The target is nucleoid-associated protein F4038_02990, from the Terrabacteria group.

Target sequence: MFRPARSNKTRGQGVAGAGGFSPDMLRRAQELQTQLAEAQDELKEATVEASVGGGVVSVRLGGDHKLREVTIDPDVVDPDDTEMLQDLILAAVNEAQDRLEEMQQERMSGLTDGLSLPGLQ

Starting binder sequence: SEVERAAGEVIARVIDLRRARKAAQAGGRPLTPREKRRLLREVRRIERAIRRLRRVANPRAEQELDIAARILDRQEAAIRAS

Predicted starting complex, target first:
Amino acid sequence: MFRPARSNKTRGQGVAGAGGFSPDMLRRAQELQTQLAEAQDELKEATVEASVGGGVVSVRLGGDHKLREVTIDPDVVDPDDTEMLQDLILAAVNEAQDRLEEMQQERMSGLTDGLSLPGLQ
Amino acid sequence: SEVERAAGEVIARVIDLRRARKAAQAGGRPLTPREKRRLLREVRRIERAIRRLRRVANPRAEQELDIAARILDRQEAAIRAS
Repeated sequence: MFRPARSNKTRGQGVAGAGGFSPDMLRRAQELQTQLAEAQDELKEATVEASVGGGVVSVRLGGDHKLREVTIDPDVVDPDDTEMLQDLILAAVNEAQDRLEEMQQERMSGLTDGLSLPGLQ
Repeated sequence: SEVERAAGEVIARVIDLRRARKAAQAGGRPLTPREKRRLLREVRRIERAIRRLRRVANPRAEQELDIAARILDRQEAAIRAS
């Protein structure tokens, strides 16, 4: 004859849920917010590079979406063919923007993996 | 991705073609018939590479292939005008 298992009736909750957070949950939420703000600041300082045409145009782009450097091989600078340079610059800048977005997405996803979110909305 | 890398290599190849044309025309010299045939052969090879890559390209690679095609068309026109 099996004995019924004792139910575990002890839940260590206080009076949470009446429209507020417990002090521990608020502290954890504030810690998470601080960690996210610090990560976003680090992302603004990071840079990515993109180049086109085997390096004839290269750009370096910061997390603040400002270009930090542009390098252009003189061989593609031609007053009689500005459309080639325009196309190469557009390609390099657009690729750098894509790489920045990918880097920022990866870093933010890595920071939120496995974190406990104590009721943060 | 691998197709995006390949599209970037096509751009590099078109720029190399441009360098070869300009070197052959140093000082404004017209292309010889032999040089013209050689350069147009490379144009056709690059055109084939673009067509192959477009069949498997994602949107980013398509943008780069479009840039390569525009530059290549200008080079072909310059070769034929010489």

Every structure described here, and every gain, loss or lack of change, is estimated by computation rather than measured.

The first design makes three substitutions in helix 1 of the starting binder, p.Ala12Met, p.Ile15Leu and p.Lys22Arg, and together they are predicted to be helpful. Ala12 rests against target Gly53, whereas the longer methionine lies against Gly54. Leu15 keeps the contact with target Val56 but exchanges Leu88 for Val76, and Arg22 preserves the salt bridge to target Asp78. Nearby, binder Arg18 gains a salt bridge to target Asp75. A better nonpolar fit may contribute, although no substitution can be credited separately. All three are carried forward.

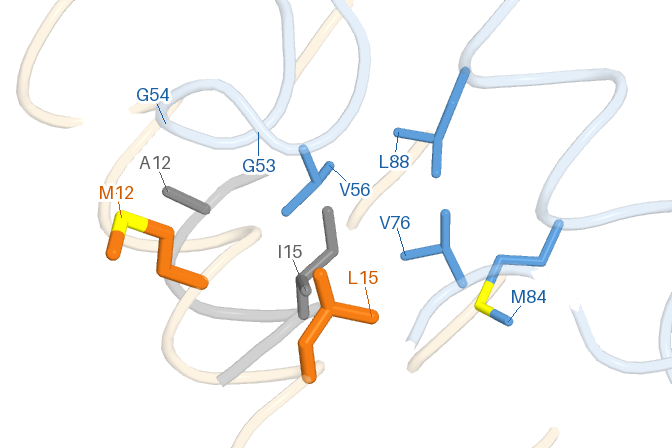
Substitutions p.Ile15Leu and p.Ala12Met near target Gly53, Gly54, Val56 and Val76, with old side chains in gray, new ones in orange and target residues in blue. Here and below, any dashes link polar atoms that lie close in one sampled model; the text counts only contacts that most of the models share.

Next, p.Ile11Val in helix 1 is predicted to be harmful relative to the best design so far. Valine touches target Gly53 just as isoleucine does, but it is one carbon smaller. Elsewhere, binder Arg18 loses its salt bridge to target Asp75, and several helix 3 contacts shift. The smaller side chain may alter how the binder settles against the target. Ile11 stays.

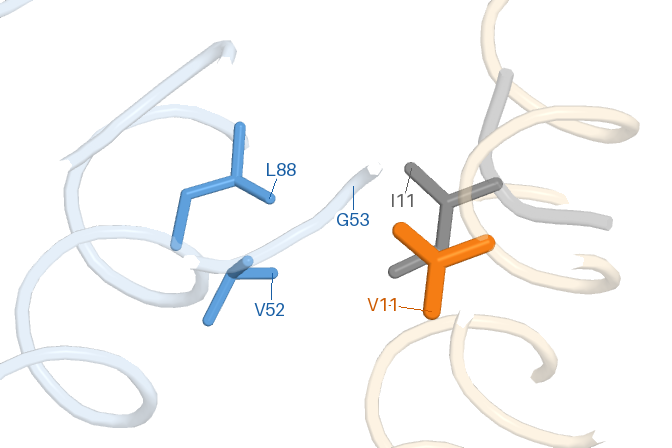
Substitution p.Ile11Val beside target Val52, Gly53 and Leu88.

Combining p.Leu15Glu with p.Arg18Leu is predicted to be very harmful. In the best design so far, Leu15 sits against target Val56 and Val76, while Arg18 pairs with target Asp75 and Asp78 and hydrogen bonds to the Asp75 backbone. The variant cannot be placed reliably on the target, so its contacts are unknown. Either change could be costly: glutamate brings a charge to a nonpolar patch, and leucine can make none of arginine's polar interactions. Neither is kept.

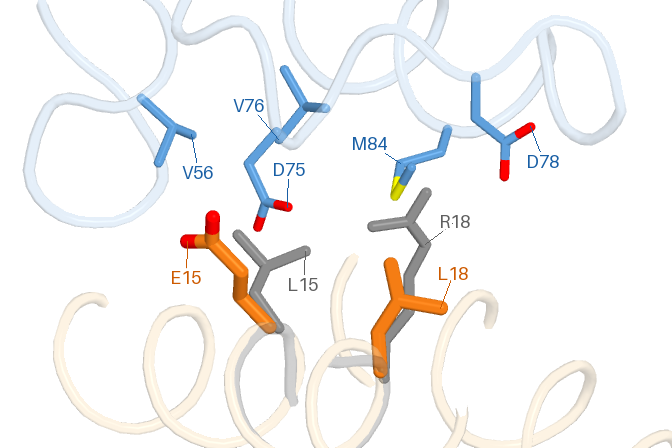
Substitutions p.Leu15Glu and p.Arg18Leu laid onto the earlier design's pose, near target Val56, Asp75, Val76 and Asp78.

A design with p.Arg18Tyr in helix 1 and p.Arg74Tyr in helix 3 is set aside, as the pair is predicted to be strongly harmful. Both arginines face acidic target residues, Arg18 meeting Asp75 and Asp78, and Arg74 meeting Asp81 and Glu83. No dependable model of the new complex emerges. Neutral tyrosines cannot form those salt bridges, but this design alone does not show which replacement matters.

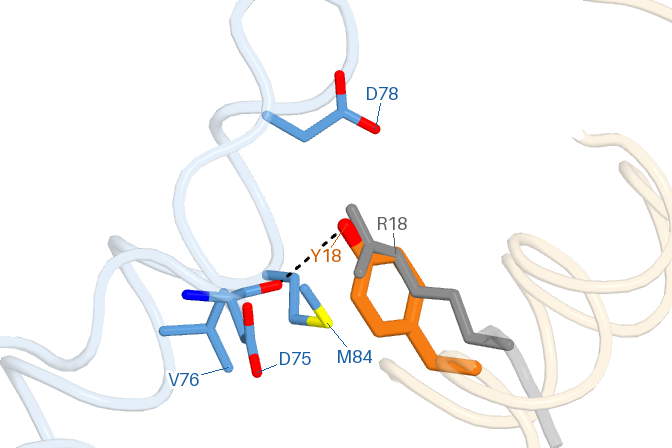
Substitution p.Arg18Tyr with target Asp75, Val76, Asp78 and Met84.

On its own, p.Leu15Tyr is predicted to be very harmful. Leucine fits against target Val56 and Val76, whereas with tyrosine the binder has no convincing placement. The likely reason is that this nonpolar patch accommodates a compact aliphatic side chain but not a bulky ring tipped with a hydroxyl. Leu15 is retained.

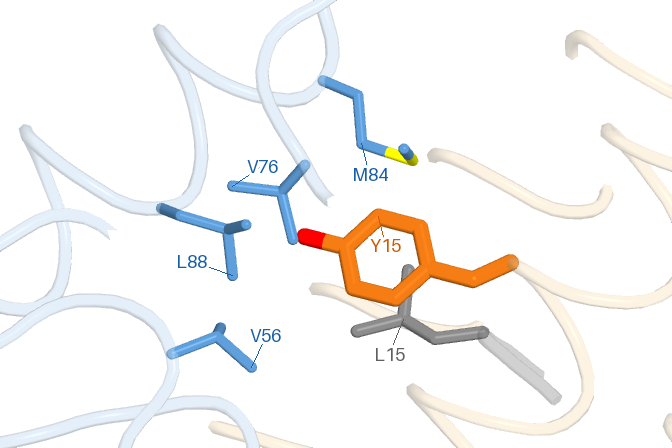
Substitution p.Leu15Tyr among target Val56, Val76, Met84 and Leu88.

The pair p.Met12Leu and p.Glu64Asp is predicted to be harmful. In helix 1, Leu12 keeps methionine's contact with target Gly54 and adds Gly53. In helix 3, Glu64 leans on target Val52, which the shorter aspartate only grazes, and binder Gln63 loses its contact with target Ala91. Looser packing along helix 3 could be responsible, though an effect of the branched leucine cannot be excluded. The best design so far is unchanged.

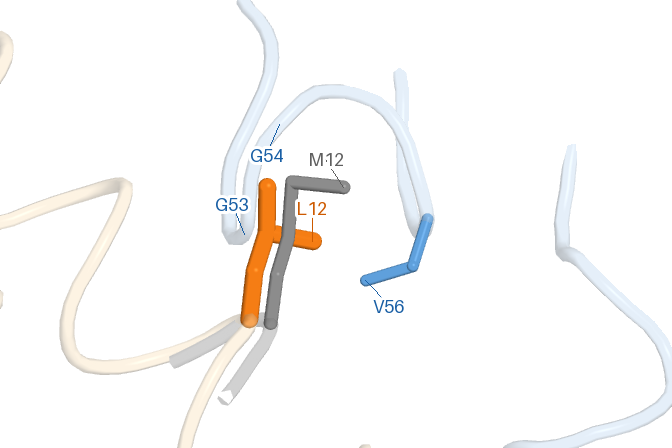
Substitution p.Met12Leu next to target Gly53, Gly54 and Val56.

Introducing p.Gly8Leu and p.Ile11Thr together in helix 1 is predicted to be severely harmful. Binder Gly8 lies at the edge of contact with target Gly53 and Gly54, and Ile11 rests on Gly53. The variant's position on the target is uncertain. Leucine may crowd a loop that glycine lets approach, and threonine makes position 11 smaller and more polar. Both substitutions are dropped.

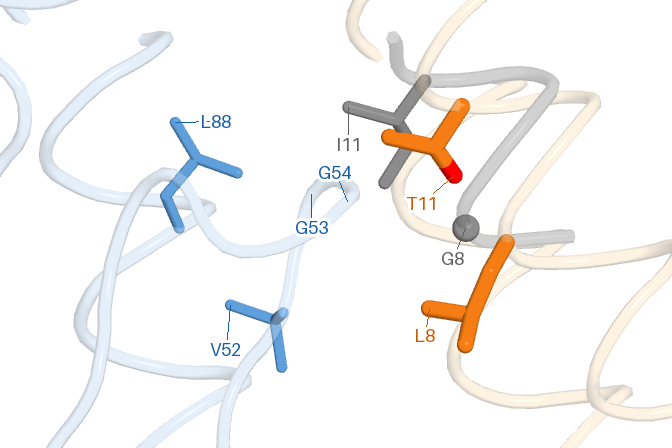
Substitutions p.Ile11Thr and p.Gly8Leu near target Val52, Gly53 and Gly54.

Made alone, p.Arg18Tyr is predicted to be helpful, and it joins the best design so far. Tyrosine gives up arginine's salt bridges but keeps the hydrogen bond to the backbone of target Asp75, and it lies against target Asp78 and Met84. Its neighbors adjust: binder Ile11 moves from target Gly53 to Val52, Leu15 trades target Val76 for Gly53 and Leu88, and Arg22 loses its bridge to target Asp78. Ring packing plus a hydrogen bond apparently serves position 18 better than charge does. The earlier double tyrosine design differs from this one only by p.Arg74Tyr, which points to that substitution as the source of its harm.

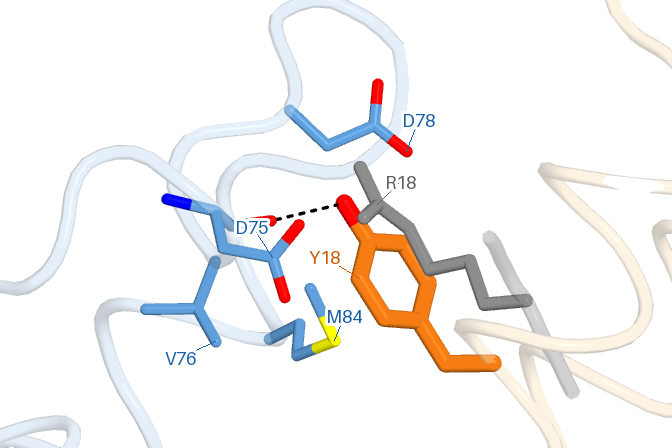
Substitution p.Arg18Tyr beside target Asp75, Val76, Asp78 and Met84.

The next design carries p.Arg22Met and p.Arg70Lys, a combination predicted to be very harmful. By now, binder Arg22 engages both the side chain and the backbone of target Asp75, while Arg70 in helix 3 forms a salt bridge with target Asp87. The variant yields no trustworthy arrangement of the two proteins. Methionine removes a positive charge, and lysine keeps one but has less reach and fewer hydrogen bond donors than arginine. Their effects cannot be separated, and both arginines stay.

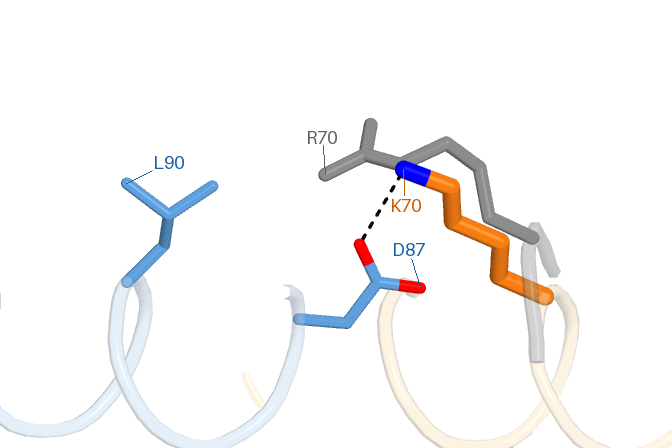
Substitution p.Arg70Lys near target Asp87 and Leu90.

Together, p.Ile11Gly and p.Ile67Thr are predicted to be strongly harmful. Ile11 covers target Val52, and Ile67 in helix 3 meets target Asp87 and Ala91. With both replaced, the binder cannot be positioned with confidence. Each change removes nonpolar surface, and glycine also tends to destabilize a helix, so either could contribute. This design is not carried forward.

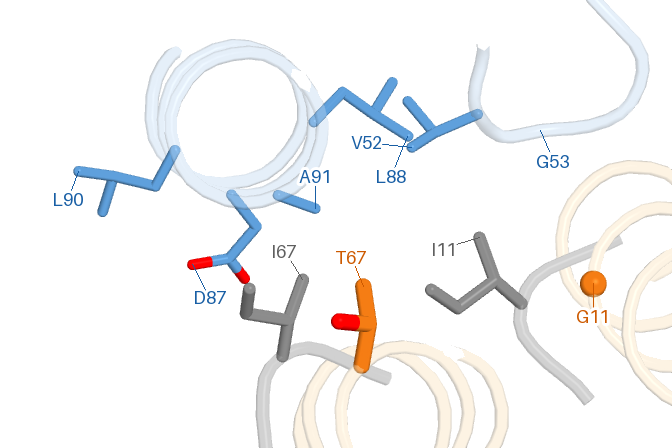
Substitutions p.Ile67Thr and p.Ile11Gly with target Val52, Gly53, Asp87 and Ala91.

Pairing p.Glu64Arg with p.Ile67Thr is predicted to be helpful, and both enter the best design so far. Binder Glu64 holds a negative charge close to target Glu95. Arginine turns that repulsion into a salt bridge, although it approaches the positive target Arg99, and binder Arg60 loses its own bridge to Glu95. Thr67 only brushes target Asp87 and Ala91, where isoleucine makes fuller contact. The improved charge match plausibly outweighs the lost packing. Because Thr67 is tolerated here, Gly11 becomes the likelier cause of the previous result.

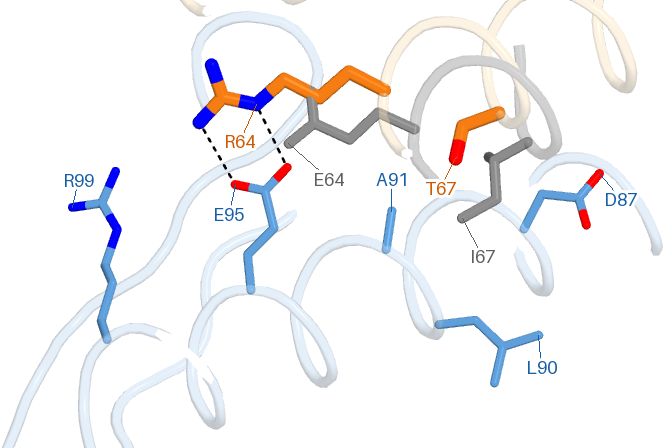
Substitutions p.Ile67Thr and p.Glu64Arg near target Asp87, Ala91, Glu95 and Arg99.

In helix 3, p.Ile71Met is predicted to be very harmful. Methionine touches the same target residues as isoleucine, Met84, Asp87 and Leu88, so the local contacts do not explain the size of the effect. Elsewhere, hydrogen bonds disappear between binder Tyr18 and target Asp75 and between binder Gln75 and target Asp81. The longer, more flexible side chain may shift the binder enough to disturb them. Ile71 remains.

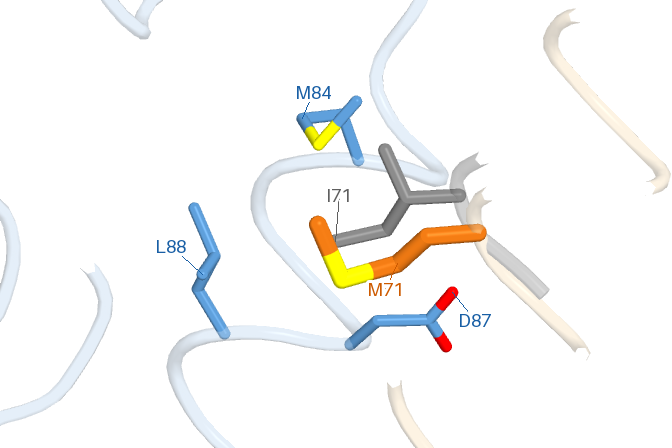
Substitution p.Ile71Met against target Met84, Asp87 and Leu88.

The triple substitution p.Ile11Asn, p.Arg70Asn and p.Arg74Gln is predicted to be severely harmful. Beforehand, Ile11 contacts target Val52, Arg70 pairs with target Asp87, and Arg74 bridges target Asp81, Glu83 and Asp87. Afterward, the modelled complex is too uncertain to interpret. Neutral amides would supply neither the nonpolar surface of isoleucine nor the charges facing the acidic cluster, but the share due to each is unknown. None is adopted.

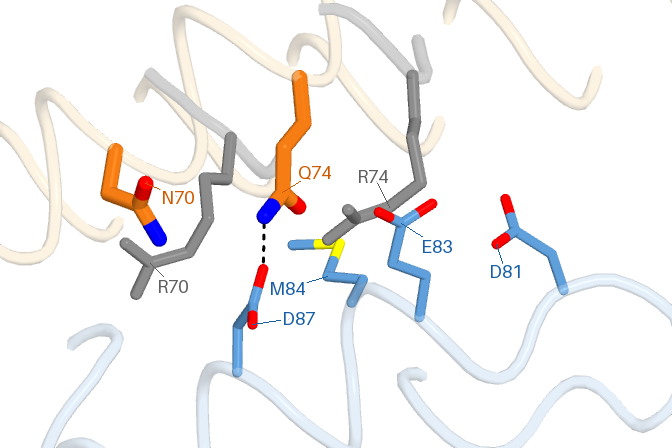
Substitutions p.Arg74Gln and p.Arg70Asn near target Asp81, Glu83 and Asp87.

Returning position 22 to its starting residue with p.Arg22Lys is predicted to be helpful. In the best design so far, Arg22 has lost its bridge to target Asp75 and makes only marginal contact with Asp78. Lysine forms a salt bridge with Asp78. Since the charge is the same, the benefit probably reflects how lysine fits the present geometry. Lys22 is carried forward.

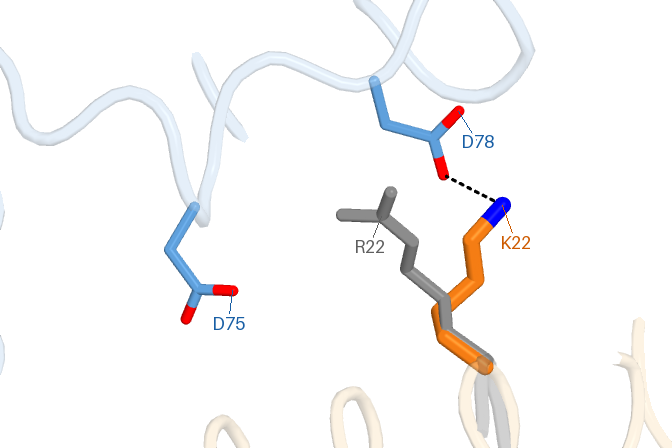
Substitution p.Arg22Lys beside target Asp75 and Asp78.

The same exchange in helix 3, p.Arg74Lys, is predicted to be harmful. Arginine forms salt bridges with target Asp81, Glu83 and Asp87 and a hydrogen bond to the Glu83 backbone, whereas lysine retains only the bridge to Glu83. Arginine's broad guanidinium group can engage several partners at once, which probably explains why charge alone falls short here. Arg74 is kept.

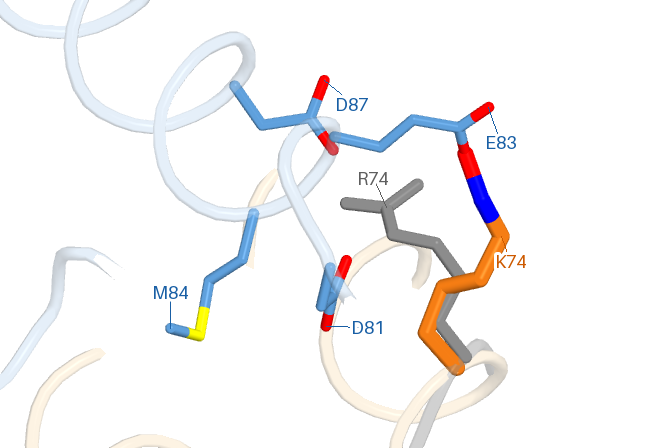
Substitution p.Arg74Lys among target Asp81, Glu83, Met84 and Asp87.

Reversing an earlier substitution with p.Arg64Glu is predicted to be harmful. The salt bridge to target Glu95 gives way to neighboring negative charges, and binder Thr67 loses contact with target Ala91. Binder Arg60 gains bridges to target Glu95 and Asp98, apparently without making up the difference. This design isolates position 64 and supports the inference that a positive charge suits it. Arg64 stays.

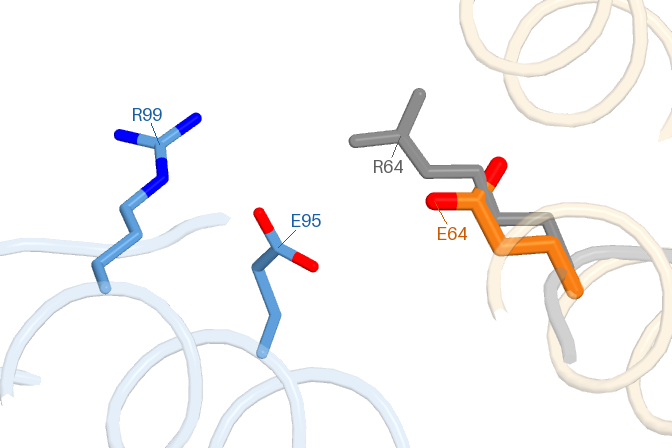
Substitution p.Arg64Glu near target Glu95 and Arg99.

The best design overall differs from the start by p.Ala12Met, p.Ile15Leu, p.Arg18Tyr, p.Glu64Arg and p.Ile67Thr. Together these are predicted to be very helpful, and the interface is modelled with confidence.

Its sequence: SEVERAAGEVIMRVLDLYRARKAAQAGGRPLTPREKRRLLREVRRIERAIRRLRRVANPRAEQRLDTAARILDRQEAAIRAS

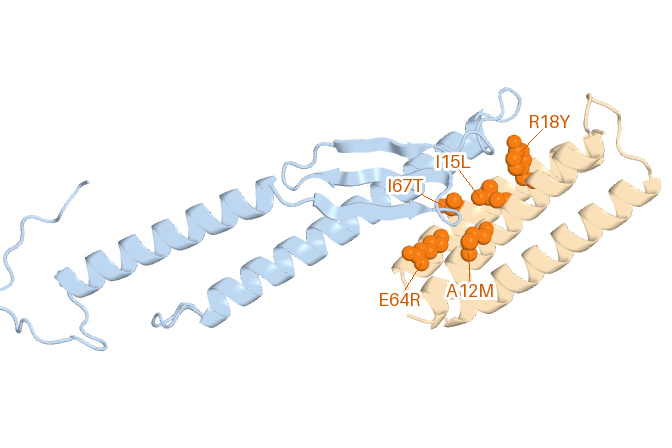
The whole final complex, with the target in pale blue, the binder in pale orange and side chains that differ from the start as orange spheres.

Against this target, the predictions favor a binder that combines closely fitted nonpolar contacts with positive charges facing the acidic residues. Binder Ile11, Met12 and Leu15 cover target Val52, Gly53, Gly54, Val56 and Val76, while binder Ile71 meets target Met84 and Leu88. Shape appears to matter as much as hydrophobicity, with isoleucine preferred to valine at position 11 and to methionine at 71. At position 18, the preference is for tyrosine, which packs against the target while hydrogen bonding to the backbone of its Asp75.

Among the charged positions, the predictions favor arginine at 74 for target Asp81, Glu83 and Asp87, arginine at 64 for target Glu95, and lysine at 22 for target Asp78. Binder Arg19, Arg60 and Arg70 add salt bridges to target Asp75, Glu102 and Asp87, respectively, though none is tested alone. The changes to avoid are a smaller side chain at 11, a bulky polar ring at 15, methionine at 71, a negative charge at 64 and the loss of arginine at 74, even to lysine.